Engineer: The target is dihydroorotase from Flavobacteriaceae, possibly just one domain of it: MKTTIFTLLMCCFLSFSNYSQIASDQVKVGDTFTIAKVKMDNYEHIKFPRKNFIIKRGGIATYQNIVNQKVEITSLEEKKDGKIEATIQLKNGKYFFKSHKYIKVNLDEALKEKELI

The starting binder is a nanobody: EVQLVESGGRLVRTGGSLRLSCAASGFTDDILSMGWFRQAPGKEREVVAAISLYLGWTTHASFVKGRFTISRDNAKNTVYLQMNSLKPEDTAVYYCAASKVGFTLKEEGFLYWGQGTQVTVSS

Predicted complex (target, then binder):
Amino acid sequence: MKTTIFTLLMCCFLSFSNYSQIASDQVKVGDTFTIAKVKMDNYEHIKFPRKNFIIKRGGIATYQNIVNQKVEITSLEEKKDGKIEATIQLKNGKYFFKSHKYIKVNLDEALKEKELI
Amino acid sequence: EVQLVESGGRLVRTGGSLRLSCAASGFTDDILSMGWFRQAPGKEREVVAAISLYLGWTTHASFVKGRFTISRDNAKNTVYLQMNSLKPEDTAVYYCAASKVGFTLKEEGFLYWGQGTQVTVSS
């Protein structure tokens, strides 16, 4: 197989079928998290777009409607540097900042630092 | 400084079971994954299993084929290897290892290593 990304996703799907994980210890596509409040809205591992890109797309660059919102994982990828990148969307069907449907996250780092909970 | 201490290695009969433990201590704030390796006499060290501590993802070497299961504690500073249906060819020193990346199976991706625990499987 050409891509490590595809193999990792297949392994995650196989692990998802393991019903012995009652506490849902294994993070997978479809899982829901909450965006936590962080100091000064300074997210290190959730890759929110910079303000100028939000405004260019007609969005509103405020975190007021982002903090405490639920998000859903739509994809997972192992990057070459070993980072585990997730793609997330708001569970309520709205866009982040009214401009971006999807956001990238360094997922294990964001969970470790409690940017997602 | 991270210290990894393995325990649980012993002599066991073919078909038996054994549970290894590895406790991580010290400055563990940067550890994102852990794994088990083994080295039999005269052979190269090989990965047995690995786990992403915060995502819960696991991978096991094909030669253990569901006989071994890696797991972690809730505090994410101890990992276990449940070894079932043991065979003489599982005889080796088992090493715990830890990494600062989220998931890796490559030996060079693991920065911290324990001293190992001997597992011996008799006929």

Where does it sit?

Analyst: It spans a target helix around D108 and K112, a strand around G82 and I84, and a loop at Q26 and V27. Numbering is sequential along each chain, not by an antibody scheme. All structures and outcomes here are computed predictions, not measurements.

Engineer: Binder Y54, in CDR2, rests against target D108 and K112. What is the net effect of Y54R?

Analyst: A large predicted loss in binding, with no reliable pose. Arginine might suit D108, but it probably cannot replace the ring's packing, and K112 could repel it.

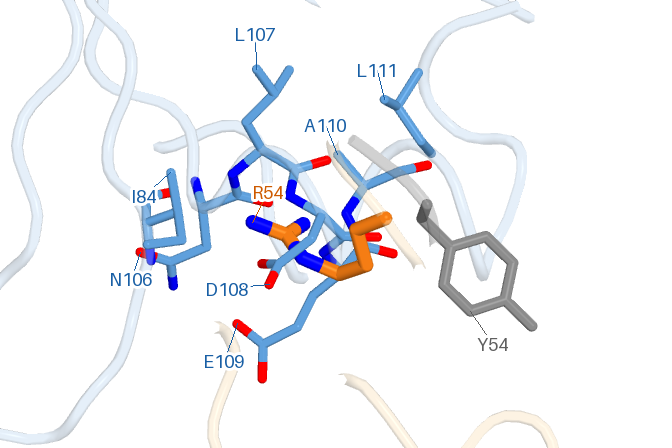
Y54R overlaid on the parent pose near target L107, D108 and E109, with the old side chain gray, the new one orange and target residues blue. Here and below, any dashes link polar atoms that lie close in one sampled model; the text counts only contacts that most of the models share.

Engineer: Binder F103, in CDR3, only grazes target E78, G82 and I84. Would F103D hurt?

Analyst: Yes, it's predicted to hurt badly, leaving the binder's placement uncertain. A negative charge beside E78 is a plausible cause.

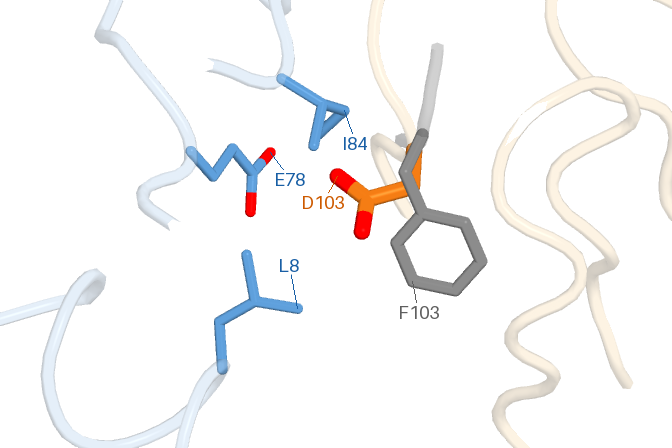
F103D overlaid on the parent pose near target E78 and I84.

Engineer: In CDR3, G102 shares a backbone hydrogen bond with target G82. Should G102I be avoided?

Analyst: Yes, predicted binding drops sharply. No dependable pose emerges, perhaps because a bulky, branched side chain cannot fit so close to the strand.

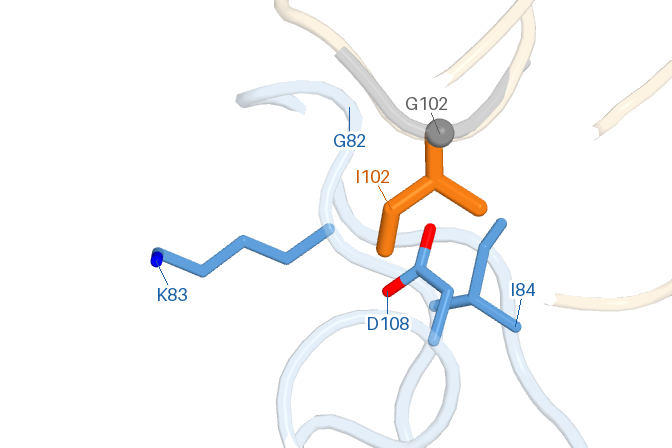
G102I overlaid on the parent pose near target G82, K83, I84 and D108.

Engineer: Its CDR3 neighbor V101 touches target G82. What does V101R do to affinity?

Analyst: It raises predicted affinity, so V101R enters the parent sequence. Arginine keeps the G82 contact and forms a salt bridge with target E78. The pose also shifts, moving binder L32 from target K112 to K83, so either the charge pair or the repositioning could be responsible.

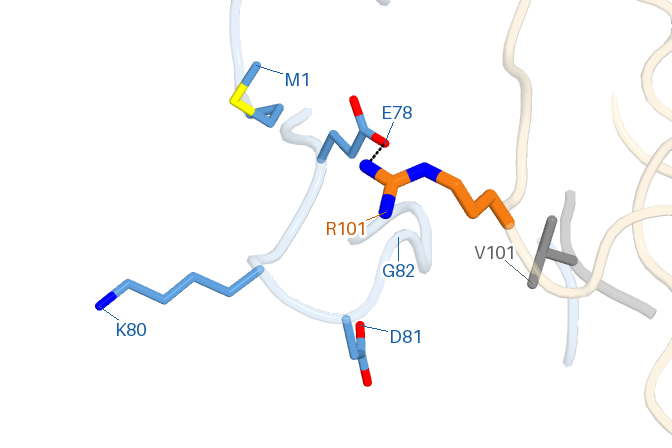
V101R with target E78, K80, D81 and G82.

Engineer: L32, in CDR1, now lies against target K83 and D108. With L32R, would binding get stronger?

Analyst: No, it is expected to weaken. In a shifted pose, arginine forms salt bridges with target D108 and E109 but comes close to K112. That like charge and the lost K83 contact may outweigh the new pairs.

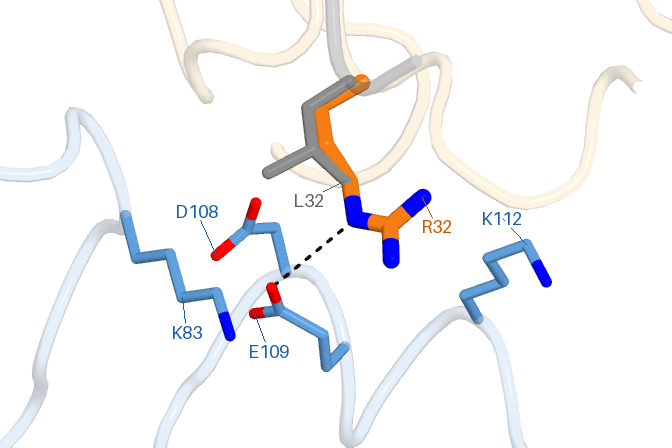
L32R with target K83, D108, E109 and K112.

Engineer: Back to binder Y54, against target D108 and K112. What is the net effect of Y54S?

Analyst: A large loss in modelled binding, with no trustworthy pose. Serine is probably too small to cover the helix as the ring does.

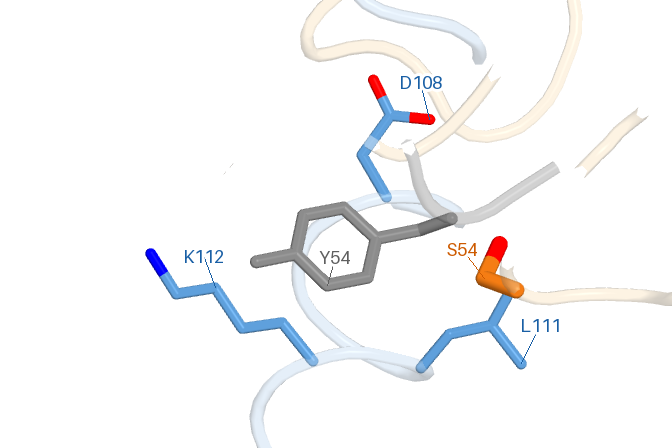
Y54S with target D108, L111 and K112.

Engineer: Would L32T, replacing the binder leucine on target K83 and D108, hurt binding?

Analyst: Yes, severely, the prediction says. The binder finds no clear placement, and the shorter, more polar threonine may fail to reach the surface leucine covers.

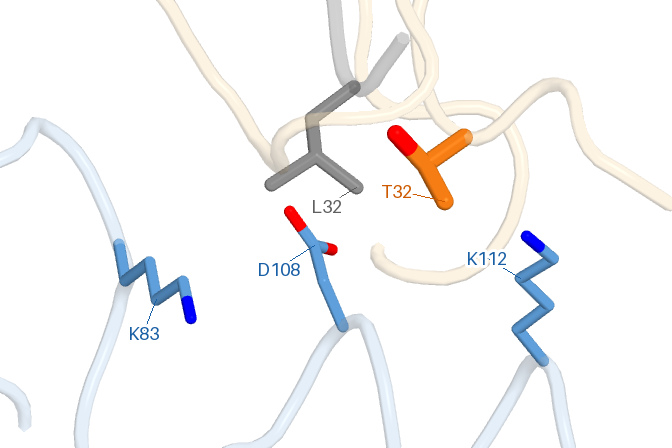
L32T with target K83, D108 and K112.

Engineer: L105, in CDR3, has no consistent contact with the target. Should L105T be avoided?

Analyst: No, it boosts predicted binding and joins V101R in the parent sequence. Threonine makes no steady contact either, though the pose shifts and binder L32 picks up target E109. The local contacts don't explain the gain.

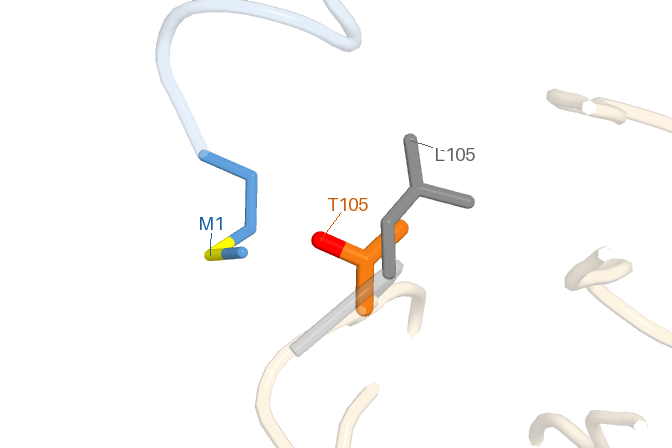
L105T with target M1.

Engineer: Binder G102 holds target G82 through its backbone. What does G102S do to affinity?

Analyst: It raises computed affinity and is carried forward too. Serine keeps that bond, nestles against target K83 and I84, and hydrogen-bonds to D108 and the I84 backbone. Its small, polar side chain seems to link strand and helix. Elsewhere, binder H60 and S62 gain contacts with target I22 and N18, while binder L32 and W57 lose target E109 and L76.

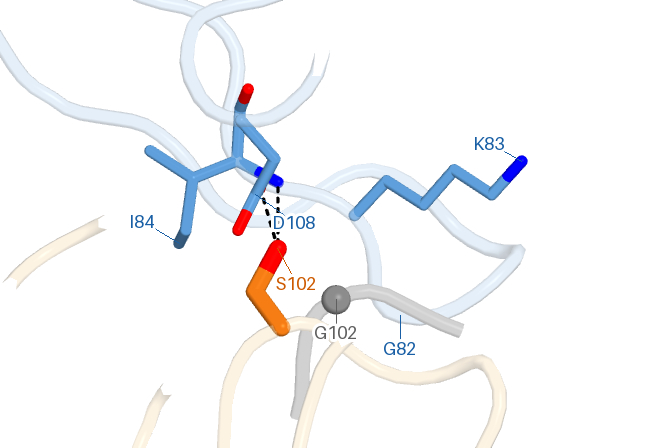
G102S with target G82, K83, I84 and D108.

Engineer: L55, in CDR2, pairs backbones with target V27 and sits against I84, L107 and D108. Would L55V strengthen binding?

Analyst: No, it is predicted to weaken greatly. Valine keeps the V27 bond but loses I84, and the pose shifts, breaking the backbone bonds from binder H60 and S62 to target S20 and N18. Leucine's reach into this hydrophobic patch probably helps position the whole binder.

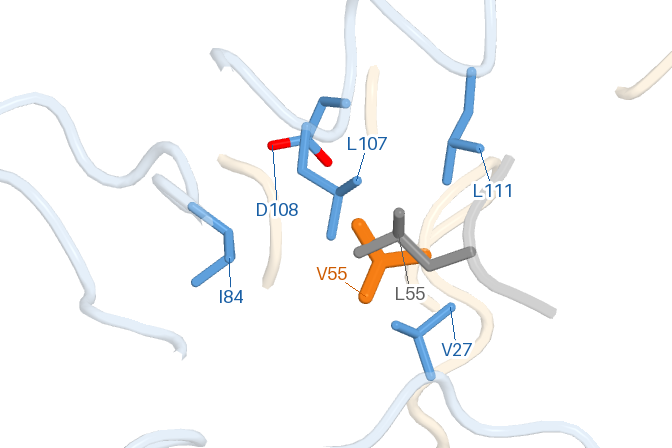
L55V with target V27, I84, L107 and D108.

Engineer: Binder S102 hydrogen-bonds to target G82, I84 and D108. What is the net effect of S102P?

Analyst: A heavy predicted loss, without a credible pose. Proline lacks both the hydroxyl and the backbone NH, and it constrains the loop, so it likely disrupts that network.

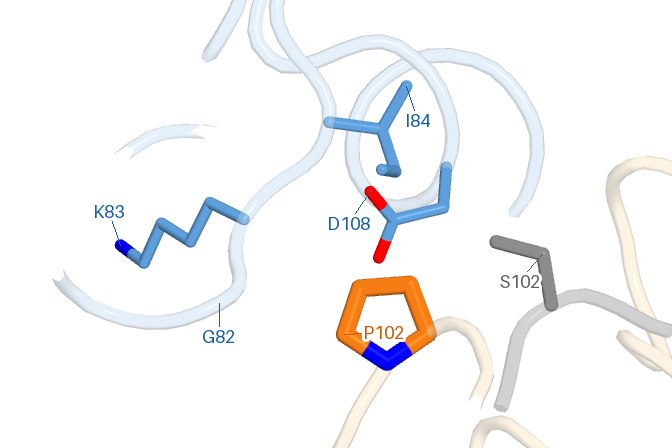
S102P with target G82, K83, I84 and D108.

Engineer: Would L32W hurt, given that the binder's leucine touches target K83 and D108?

Analyst: Yes, it's predicted to hurt. Tryptophan also reaches target E109 and K112, and binder S102 gains a bond to target G82. However, binder D29 and S62 lose their backbone bonds to target K112 and N18. Fitting the larger ring may cost more than it adds.

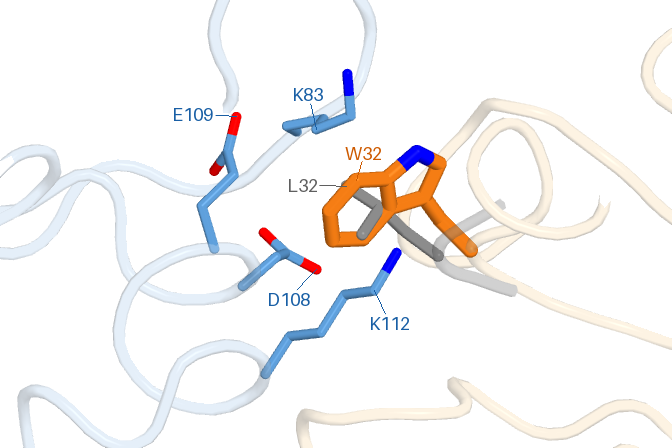
L32W with target K83, D108, E109 and K112.

Engineer: Binder L55 is tucked against target I84, L107 and D108. Should L55W be avoided?

Analyst: Yes, computed binding falls steeply, and no pose is convincing. Tryptophan is probably too large for a space where valine seems too short.

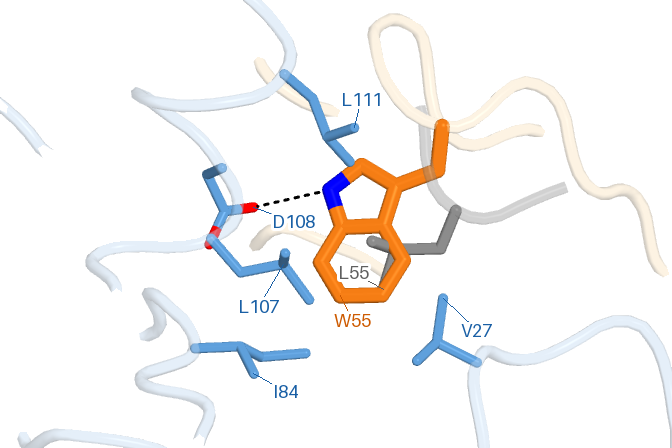
L55W with target V27, I84, L107 and L111.

Engineer: Binder R101 has its salt bridge to target E78 and touches G82. What does R101T do to affinity?

Analyst: It leaves predicted affinity about the same, and the parent sequence keeps arginine. Threonine retains G82 without the salt bridge, while binder H60 and S62 lose contact with target I22 and N18. The bridge therefore looks dispensable, at least in this background.

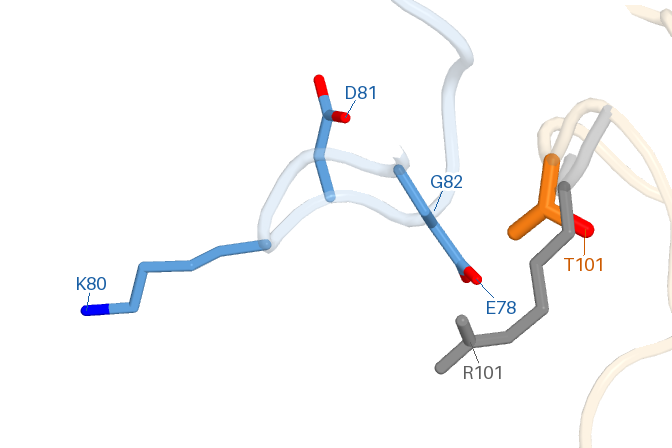
R101T with target E78, K80, D81 and G82.

Engineer: S52, in CDR2, just brushes target D108. If the binder carried S52R, would it bind more strongly?

Analyst: No, binding is expected to be far weaker, with no settled pose. Despite the nearby acid, arginine may have no room there.

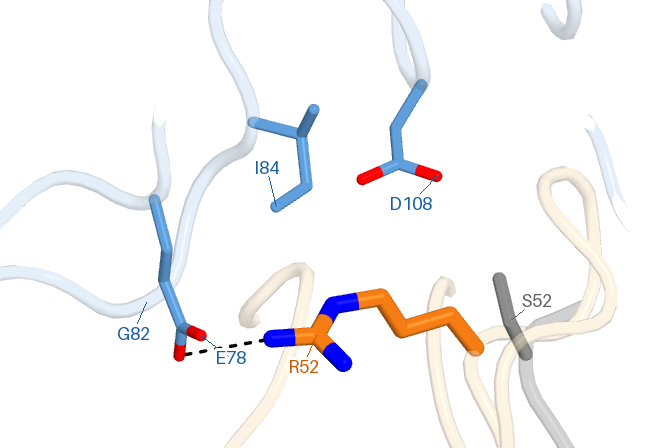
S52R with target E78, G82, I84 and D108.

Engineer: Binder Y54 still leans on target D108 and K112. What is the net effect of Y54S in the current parent sequence?

Analyst: A large predicted loss, as in the earlier trial. This time serine hydrogen-bonds to D108 but loses K112. The pose shifts, and binder H60 and S62 lose their backbone bonds to the target. A hydrogen bond apparently cannot substitute for the ring.

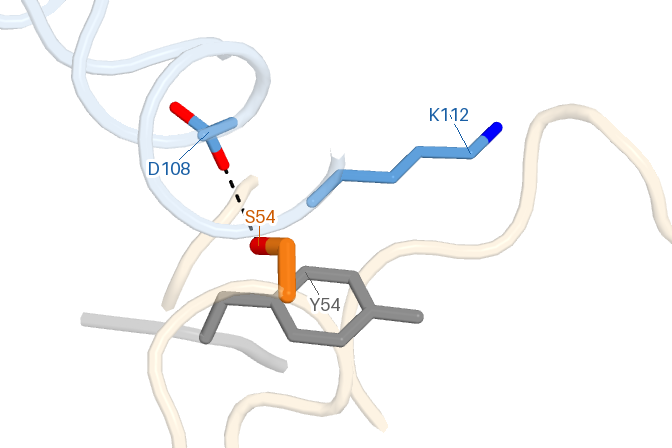
Y54S with target D108 and K112.

Engineer: In the current parent sequence, binder T105 touches target Y19. Would T105W hurt?

Analyst: No, the prediction shows no real effect, and threonine stays. Tryptophan makes no lasting contact, which suggests that touching Y19 from here matters little.

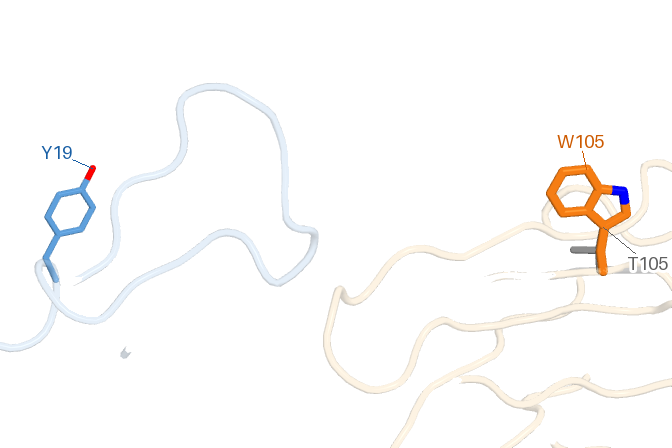
T105W with target Y19.

Engineer: Should S102A be avoided, with the binder's serine bonded to target G82, I84 and D108?

Analyst: Yes, modelled binding drops sharply, and the pose becomes unreliable. Alanine removes only the hydroxyl. Since glycine is tolerated, a side chain here may need hydrogen bonds to pay for the space it occupies.

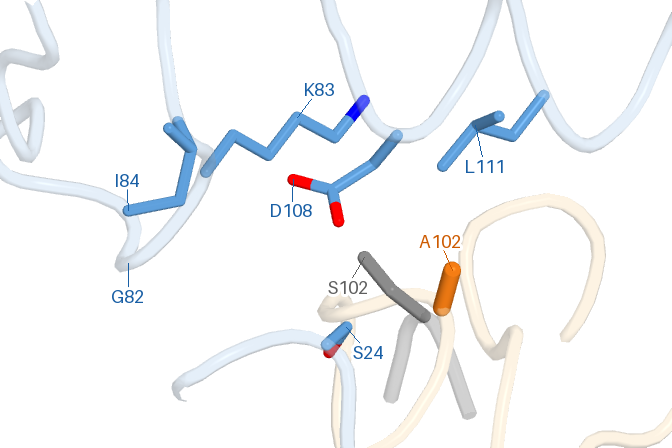
S102A with target G82, K83, I84 and D108.

Engineer: Which design comes out best overall?

Analyst: V101R/G102S/L105T, predicted to bind far better than the start: EVQLVESGGRLVRTGGSLRLSCAASGFTDDILSMGWFRQAPGKEREVVAAISLYLGWTTHASFVKGRFTISRDNAKNTVYLQMNSLKPEDTAVYYCAASKRSFTTKEEGFLYWGQGTQVTVSS

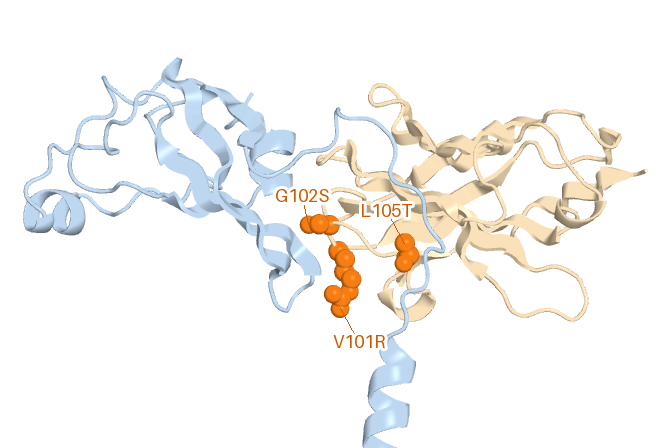
The whole final complex, target pale blue and binder pale orange, with the side chains changed by V101R/G102S/L105T as orange spheres.

Engineer: So what does this target want from a binder?

Analyst: The predictions favor backbone pairing supported by closely fitting side chains. Binder L55 pairs with target V27 and binder S102 with target G82, while framework residues H60 and S62 pair with target S20 and N18.

On the binder, they favor a small hydroxyl at 102, tyrosine's ring at 54 against the helix, and leucine at both 55 and 32, where smaller and larger replacements all fare worse. Positions 101 and 105 are more forgiving: arginine and threonine perform similarly at 101, as do threonine and tryptophan at 105.

They disfavor alanine, proline or isoleucine at 102, aspartate in place of F103, and arginine at 32, 52 or 54. Near this target's acidic residues, fit appears to matter more than adding an opposite charge.